Interviewer: What surface does this nanobody cover on 30S ribosomal protein S9 from Candidatus Tremblaya phenacola?

Designer: A helical face with its neighbouring strands and loops. Every structure and binding outcome here is computed, not measured.

Interviewer: The target is: MDIWYYGTGRRKRSTARVFIRESVKNVMLVNGILLNTYFTNHKHIDMLHQLIHQLDTKRSFLLKATVKGGGKCGQIASIRLGLSRALVKISSSFKQPLAKQGFLTRDPREVERKKCGLHKARKQKQFSKR

The starting nanobody, numbered sequentially, is: EVQLVESGGGLVQPGGSLRLSCAASGRTSSINYMAWFRQAPGQEREFVAGIRVDSGTTLYADSVRGRFTNSRDNSKNTLYLQMNSLRAEDTAVYYCAASVWESSTSNLRKVYYDYWGQGTLVTVSS

Modelled complex:
């Protein structure tokens, strides 16, 4: 039986509804299309992937987000909040890492102080398993 | 939980060849993409070659195209990098990387790579 976990997020004019279920492979969809197709900024894509990776879970997820309103930066923040809220419903062990990074608060301006508009050709970042 | 172990690095003269190996273990059936990156001292890590596991489609950085060949043995979950016509500028630590995310993209340098090996040193010196 597939159980869906639901979370919402809002940031400025952006609203996100995020549904998560366990899956055999990790897939993230935004408005019906793959994350890599919906967003072109590598910082935005990496931020959402790392949110899942940092949980260091053996489980894989199908994550579906529906966003509307706002620009891409606001949409990313709303998805992140909705995603974090849905993940906590899956396991209480996810709460501490997400809260520590401020991903469970509605107004995390300090977390987003990095330049959202920096769109460059940065090389792919290396991330280690902790 | 994927583990990647590189091997095959060493010292070689310009014009020589080396073959790197990356053995994957753990949840290997979830791997969708694998790649080689390299990092020279004082430089950022850069993409060298990637492969999409389900199709065998490969992508190479321009600096290595025609000299390096990326291939994978699916039965052994091992990624290989055959490096020919080596130059001093190829000196770097070479890292194997893998992604468990479905991306549906041909641009393998844009894939998010979750898992990384510890690296193997390649030195090209006269």
């Amino acid at each position: 039986m597939d159980i869906w976990y639901y979370g919402t997020g809002r940031r400025k004019r952006s609203t996100a509804r995020v549904f998560i279920r366990e899956s055999v492979k990790n897939v993230m969809l935004v408005n019906g299309i793959l994350l890599n197709t919906y967003f072109t900024n590598h910082k935005h894509i990496d931020m959402l992937h790392q949110l899942i990776h940092q949980l260091d879970t053996k489980r894989s997820f199908l994550l579906k987000a529906t966003v509307k309103g706002g620009g891409k930066c606001g949409q990313i923040a709303s998805i992140r909040l909705g995603l974090s809220r849905a993940l906590v419903k899956i396991s209480s062990s996810f709460k501490q890492p997400l809260a520590k990074q401020g991903f469970l608060t509605r107004d995390p301006r300090e977390v987003e102080r990095k330049k959202c508009g920096l769109h460059k050709a940065r090389k792919q970042k290396q991330f280690s398993k902790r | 939980e994927v583990q990647l172990v590189e091997s095959g690095g060493g010292l070689v003269q310009p014009g020589g060849s080396l073959r790197l190996s990356c053995a994957a273990s753990g949840r290997t059936s979830s791997i969708n993409y694998m790649a080689w990156f390299r990092q020279a001292p004082g430089q950022e890590r850069e993409f060298v070659a990637g492969i999409r596991v389900d199709s065998g489609t490969t992508l190479y950085a321009d600096s290595v195209r025609g000299r390096f060949t990326n291939s994978r043995d699916n039965s052994k979950n091992t990624l290989y990098l055959q490096m020919n016509s080596l130059r001093a500028e190829d000196t770097a630590v070479y890292y194997c990387a893998a992604s468990v995310w479905e991306s549906s993209t041909s641009n393998l340098r844009k894939v998010y790579y979750d898992y990384w090996g510890q690296g193997t040193l390649v030195t090209v010196s006269s």

Designer: Its CDR3 supplies most contacts, with Trp101 lying against target Asn26, Val27, Met28 and His49, among others. Mutations are always in the binder, and the residues they touch are the target's. Each variant is compared with the template, the best design so far.

Interviewer: In CDR3, Glu102 pairs backbones with Asn26, and Tyr112 rests on helical Asp46 and His49. Would I regret ordering glutamate 102 to threonine with tyrosine 112 to tryptophan?

Designer: Probably; predicted binding gets worse. No reliable pose emerges, and either mutation could be responsible.

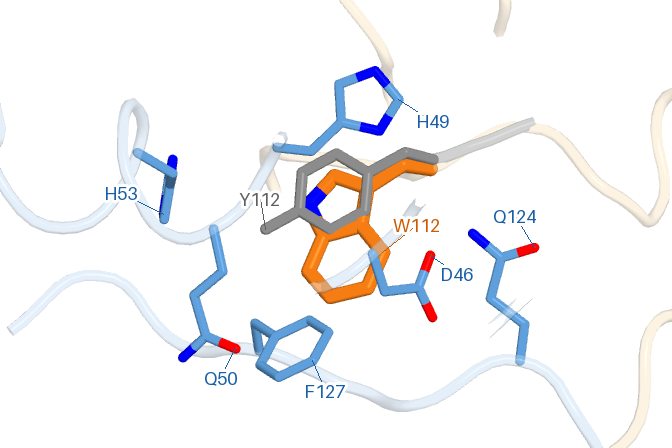
Tyrosine 112 to tryptophan on the template pose near Asp46 and His49, with old side chains gray, new orange and target residues blue. The close-ups each come from a single predicted structure, whose polar contacts are dashed; the description keeps to bonds found in a majority of the models.

Interviewer: Also in CDR3, Val100 grazes Asn26 and Arg109 has no steady partner. Tell me what valine 100 to threonine with arginine 109 to glycine does to affinity.

Designer: It raises predicted affinity, so this becomes the template. Thr100 hydrogen-bonds to Asn26, and the pose shifts, bringing binder Ser103 to Asn36 and Tyr112 to Gln50. Adding a hydroxyl to a valine-like shape plausibly suits that amide, though Gly109 may contribute.

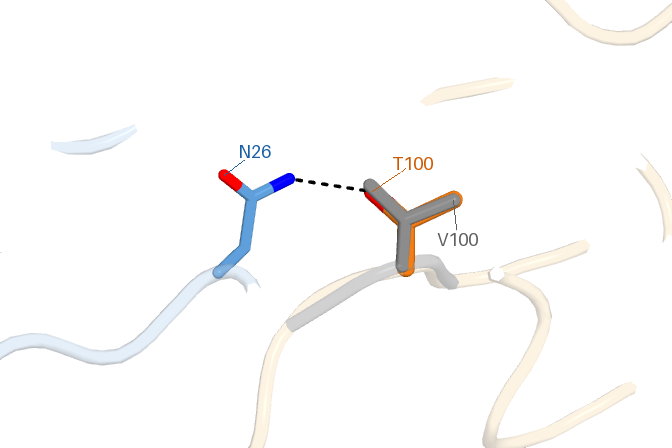
Valine 100 to threonine beside Asn26.

Interviewer: Starting from those contacts, does threonine 100 to serine with tyrosine 112 to lysine hurt binding?

Designer: Yes, badly, in the prediction, with no dependable pose. Serine keeps the hydroxyl but drops a methyl, and lysine lacks the flat ring; either loss could matter.

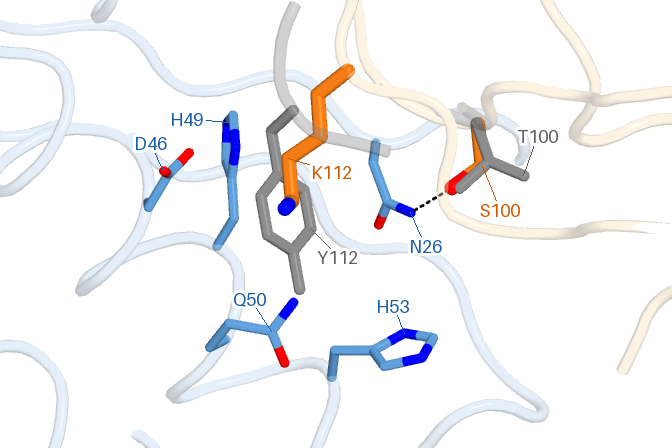
Threonine 100 to serine and tyrosine 112 to lysine, with Asn26, Asp46 and His49.

Interviewer: Arg52 in CDR2 has no lasting contact, and Lys110 in CDR3 brushes His42. How does arginine 52 to serine with lysine 110 to leucine affect recognition?

Designer: Predicted recognition improves, and both enter the template. Leu110 packs against Thr40, His42 and Ile45, although a few contacts elsewhere disappear. A branched hydrocarbon probably suits this partly nonpolar patch better than a charge. Ser52 stays out of contact, and its share is unknown.

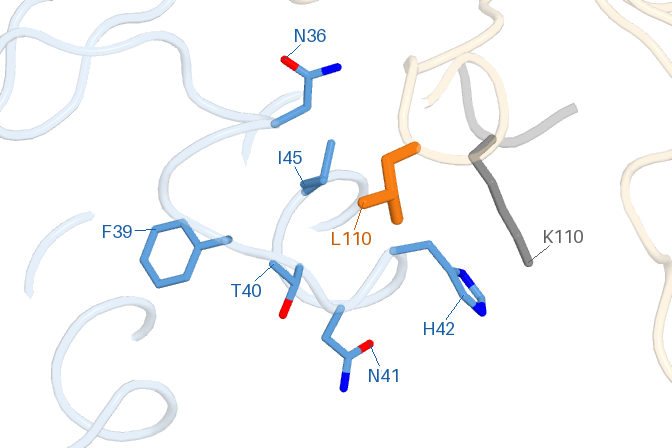
Lysine 110 to leucine among Thr40, His42 and Ile45.

Interviewer: With Leu110 on that patch and Tyr112 on the helix, does leucine 110 to tryptophan plus tyrosine 112 to phenylalanine make a better or worse binder?

Designer: A far worse one, as modelled. The pose moves and Trp110 reaches only Thr40, while Phe112 keeps tyrosine's partners. That suggests tryptophan is too bulky, without clearing phenylalanine.

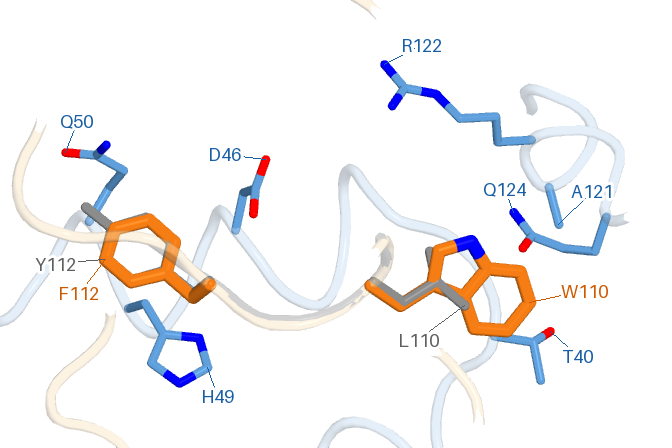
Leucine 110 to tryptophan and tyrosine 112 to phenylalanine near Thr40, Asp46 and His49, with the old binder laid onto the new pose.

Interviewer: Thr100 bonds to Asn26, and Ser104 in CDR3 makes a backbone hydrogen bond with Asn36. Would I regret threonine 100 to leucine with serine 104 to arginine?

Designer: Probably; predicted binding is much worse, and the placement is uncertain. Leucine cannot supply threonine's side-chain hydrogen bond, and arginine may crowd the loop.

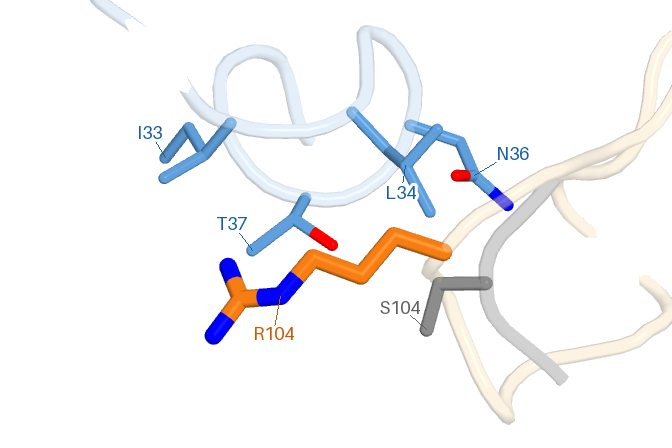
Serine 104 to arginine on the template pose, near Leu34 and Asn36.

Interviewer: Glu102 now forms a salt bridge with Lys25 and touches Val27, while Ser103 skims Leu34 and Asn36. What does glutamate 102 to aspartate with serine 103 to threonine do to affinity?

Designer: It lowers predicted affinity sharply. Asp102 keeps only the backbone bond to Asn26, perhaps being too short to reach Lys25. Thr103 packs on Asn36, but the pose shifts, Ser104 loses its bond, and Leu110 leaves Thr40 and Ile45.

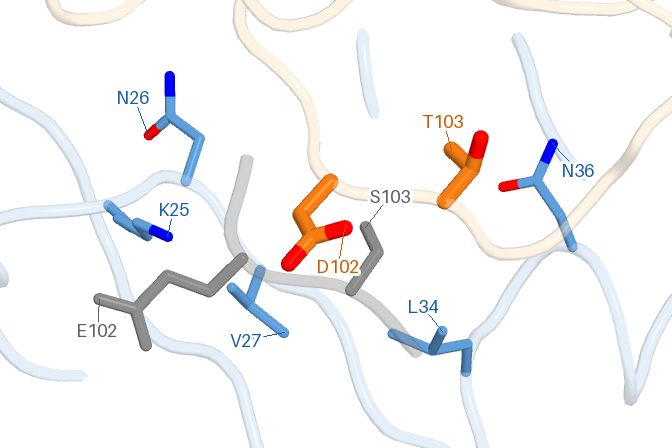
Glutamate 102 to aspartate and serine 103 to threonine, with Lys25, Asn26 and Asn36.

Interviewer: Ser104 holds Asn36, and Leu110 covers the Ile45 patch. Does serine 104 to histidine with leucine 110 to asparagine hurt?

Designer: Yes, predicted binding suffers greatly. His104 trades its bond for packing on Leu34. Asn110 makes a backbone bond to Asn36 but abandons leucine's patch, and the new polar contacts apparently cannot compensate.

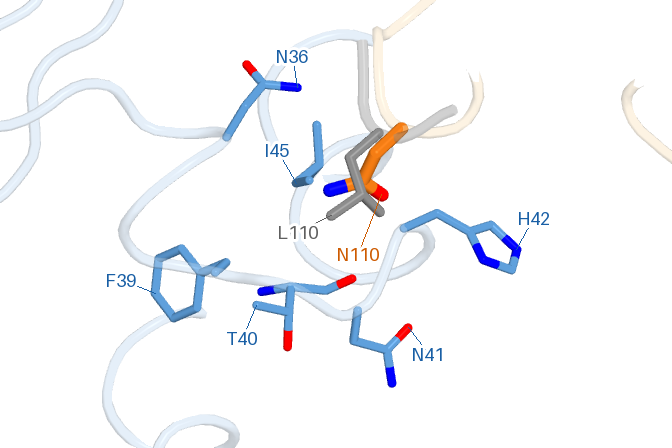
Leucine 110 to asparagine near Asn36, Thr40, His42 and Ile45.

Interviewer: Next to Leu110 and its patch, Val111 only just reaches Asn36. How does leucine 110 to glutamine with valine 111 to asparagine affect recognition?

Designer: Modelled recognition deteriorates severely, with no trustworthy pose. Two nonpolar side chains become amides, which would be costlier to bury.

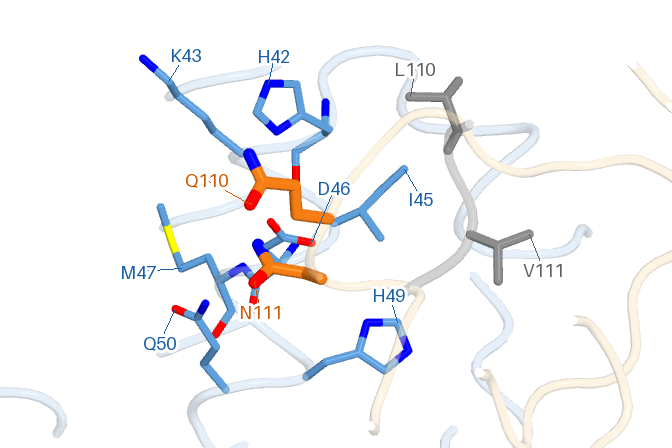
Leucine 110 to glutamine and valine 111 to asparagine on the template pose, near His42, Ile45 and Asp46.

Interviewer: Ser103 lightly touches Leu34 and Asn36, and Tyr112 covers Asp46, His49 and Gln50. Is serine 103 to arginine with tyrosine 112 to phenylalanine better or worse?

Designer: Far worse by prediction, without a convincing pose. Arginine may not fit, but both variants carrying Phe112 fare poorly, so tyrosine's hydroxyl could matter too.

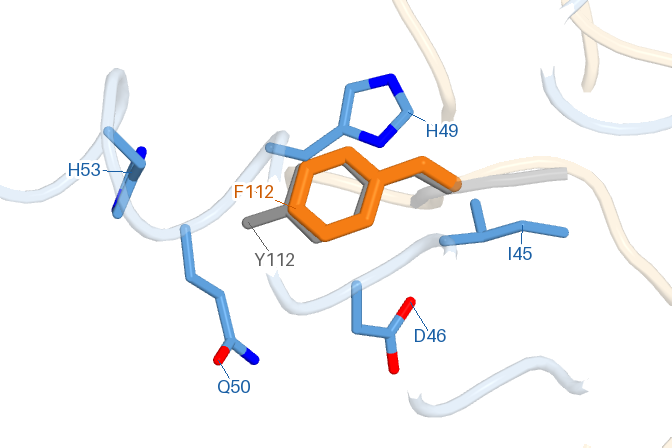
Tyrosine 112 to phenylalanine on the template pose, near Asp46, His49 and Gln50.

Interviewer: Leu110 and Tyr112 both lean on the helix. Would I regret leucine 110 to glutamine with tyrosine 112 to arginine?

Designer: Probably; expected binding falls steeply, and no pose is credible. Arginine could in principle pair with Asp46, but replacing both packing residues likely costs too much.

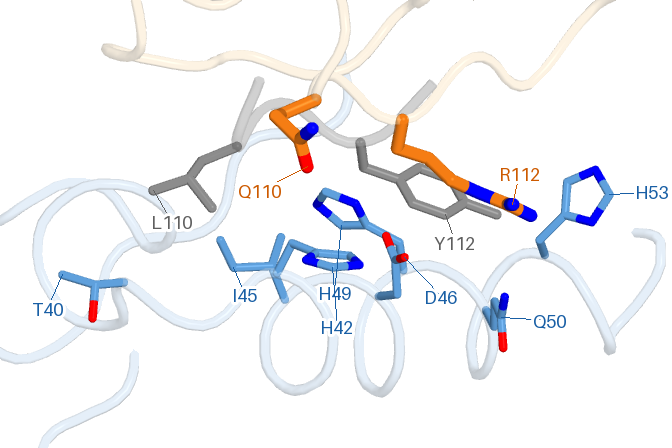
Leucine 110 to glutamine and tyrosine 112 to arginine, with His42, Ile45, Asp46 and His49.

Interviewer: Take Thr100 at Asn26 and Tyr112 at Asp46 and His49. What does threonine 100 to aspartate with tyrosine 112 to glutamate do to affinity?

Designer: Predicted affinity drops a long way, leaving the pose unresolved. Glu112 might repel Asp46, and Asp100 cannot donate a hydrogen bond as a hydroxyl can.

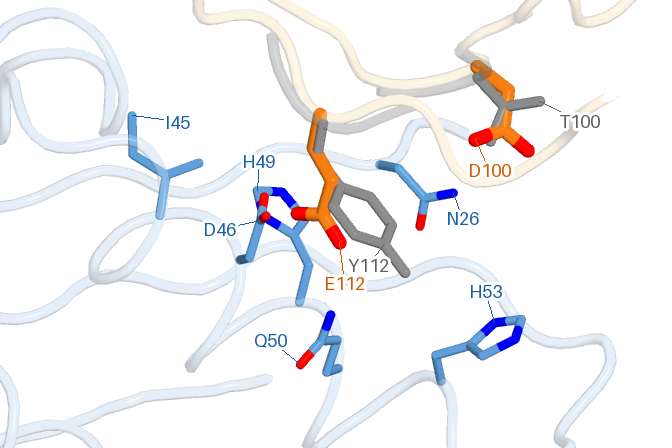
Tyrosine 112 to glutamate and threonine 100 to aspartate on the template pose, near Asn26, Asp46 and His49.

Interviewer: Asn32 in CDR1 touched Lys25 at the start but has no steady contact now. Does asparagine 32 to leucine hurt?

Designer: No, it helps predicted binding and joins the template. Leu32 makes no steady contact either, and Tyr112 loses Gln50, so the contacts don't explain the gain.

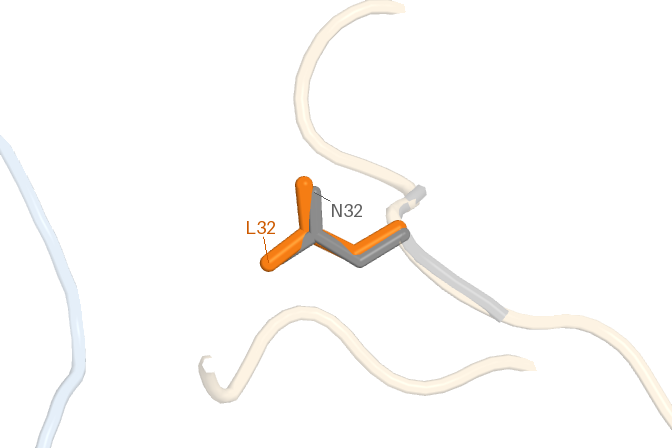
Asparagine 32 to leucine, with no target residue close enough to draw.

Interviewer: Ser103 still skims Leu34 and Asn36, and Tyr112 retains Asp46 and His49. How does serine 103 to tyrosine with tyrosine 112 to glutamate affect recognition?

Designer: Predicted recognition suffers heavily, with no reliable placement. Again an acid replaces the ring beside Asp46, though bulk at 103 may also interfere.

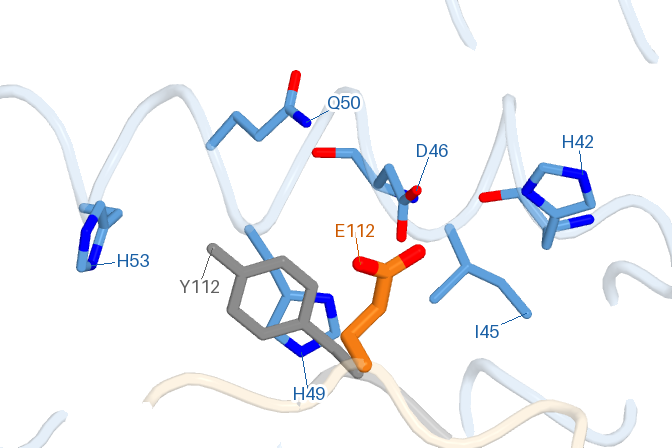
Tyrosine 112 to glutamate on the template pose, near Asp46 and His49.

Interviewer: Leu110 now packs against Asn36, Thr40, His42 and Ile45. Does leucine 110 to glycine make a better or worse binder?

Designer: A worse one, in the model. Gly110 only grazes Asn36, His42 and Ile45, although Tyr112 regains Gln50. This lone mutation shows that leucine itself contributes, probably by filling the patch.

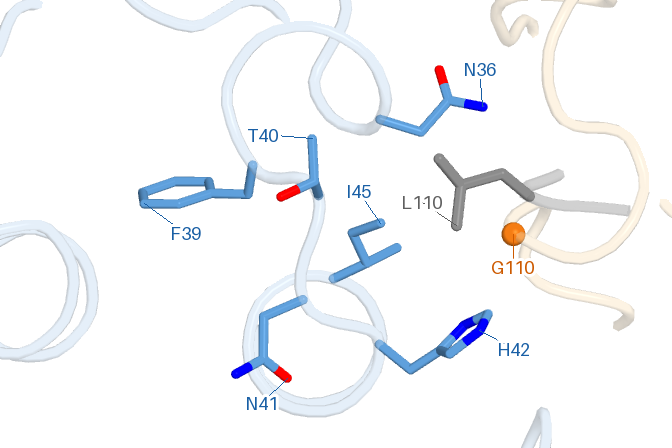
Leucine 110 to glycine beside Asn36, Thr40, His42 and Ile45.

Interviewer: Which design comes out best?

Designer: The one carrying Leu32, Ser52, Thr100, Gly109 and Leu110. It is predicted to bind far better than the start, with a confidently modelled interface: EVQLVESGGGLVQPGGSLRLSCAASGRTSSILYMAWFRQAPGQEREFVAGISVDSGTTLYADSVRGRFTNSRDNSKNTLYLQMNSLRAEDTAVYYCAASTWESSTSNLGLVYYDYWGQGTLVTVSS

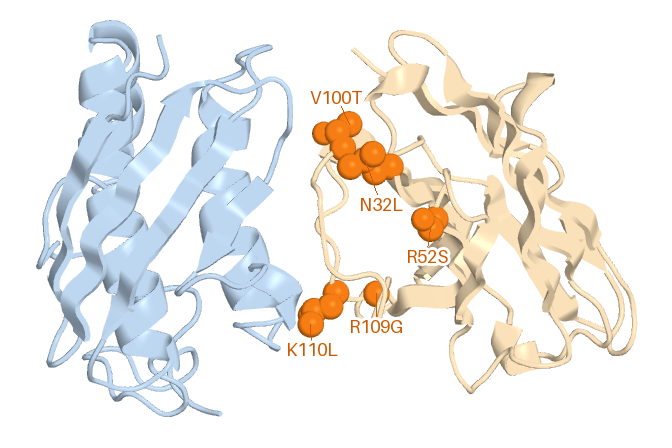
The final complex, target pale blue and binder pale orange, with side chains that differ from the start as orange spheres.

Interviewer: What does this target want from a binder?

Designer: The predictions favor a CDR3 spanning two areas. At one, binder Thr100 offers Asn26 a hydroxyl, Trp101 spreads its ring across Asn26, Val27, Met28 and His49, and Glu102 supplies an acid long enough for Lys25. At the other, Ser104 bonds to Asn36 through its backbone, Leu110 gives the His42 and Ile45 patch a medium-sized nonpolar side chain, and Tyr112 lays a ring on Asp46 and His49. Leucine is also favored at 32, for unclear reasons.

They disfavor glycine, tryptophan or polar residues at 110, replacing Tyr112, especially with a charge, shortening Glu102, and enlarging Ser103 or Ser104. Apart from glycine at 110, those cautions come from paired mutations, so individual blame remains uncertain.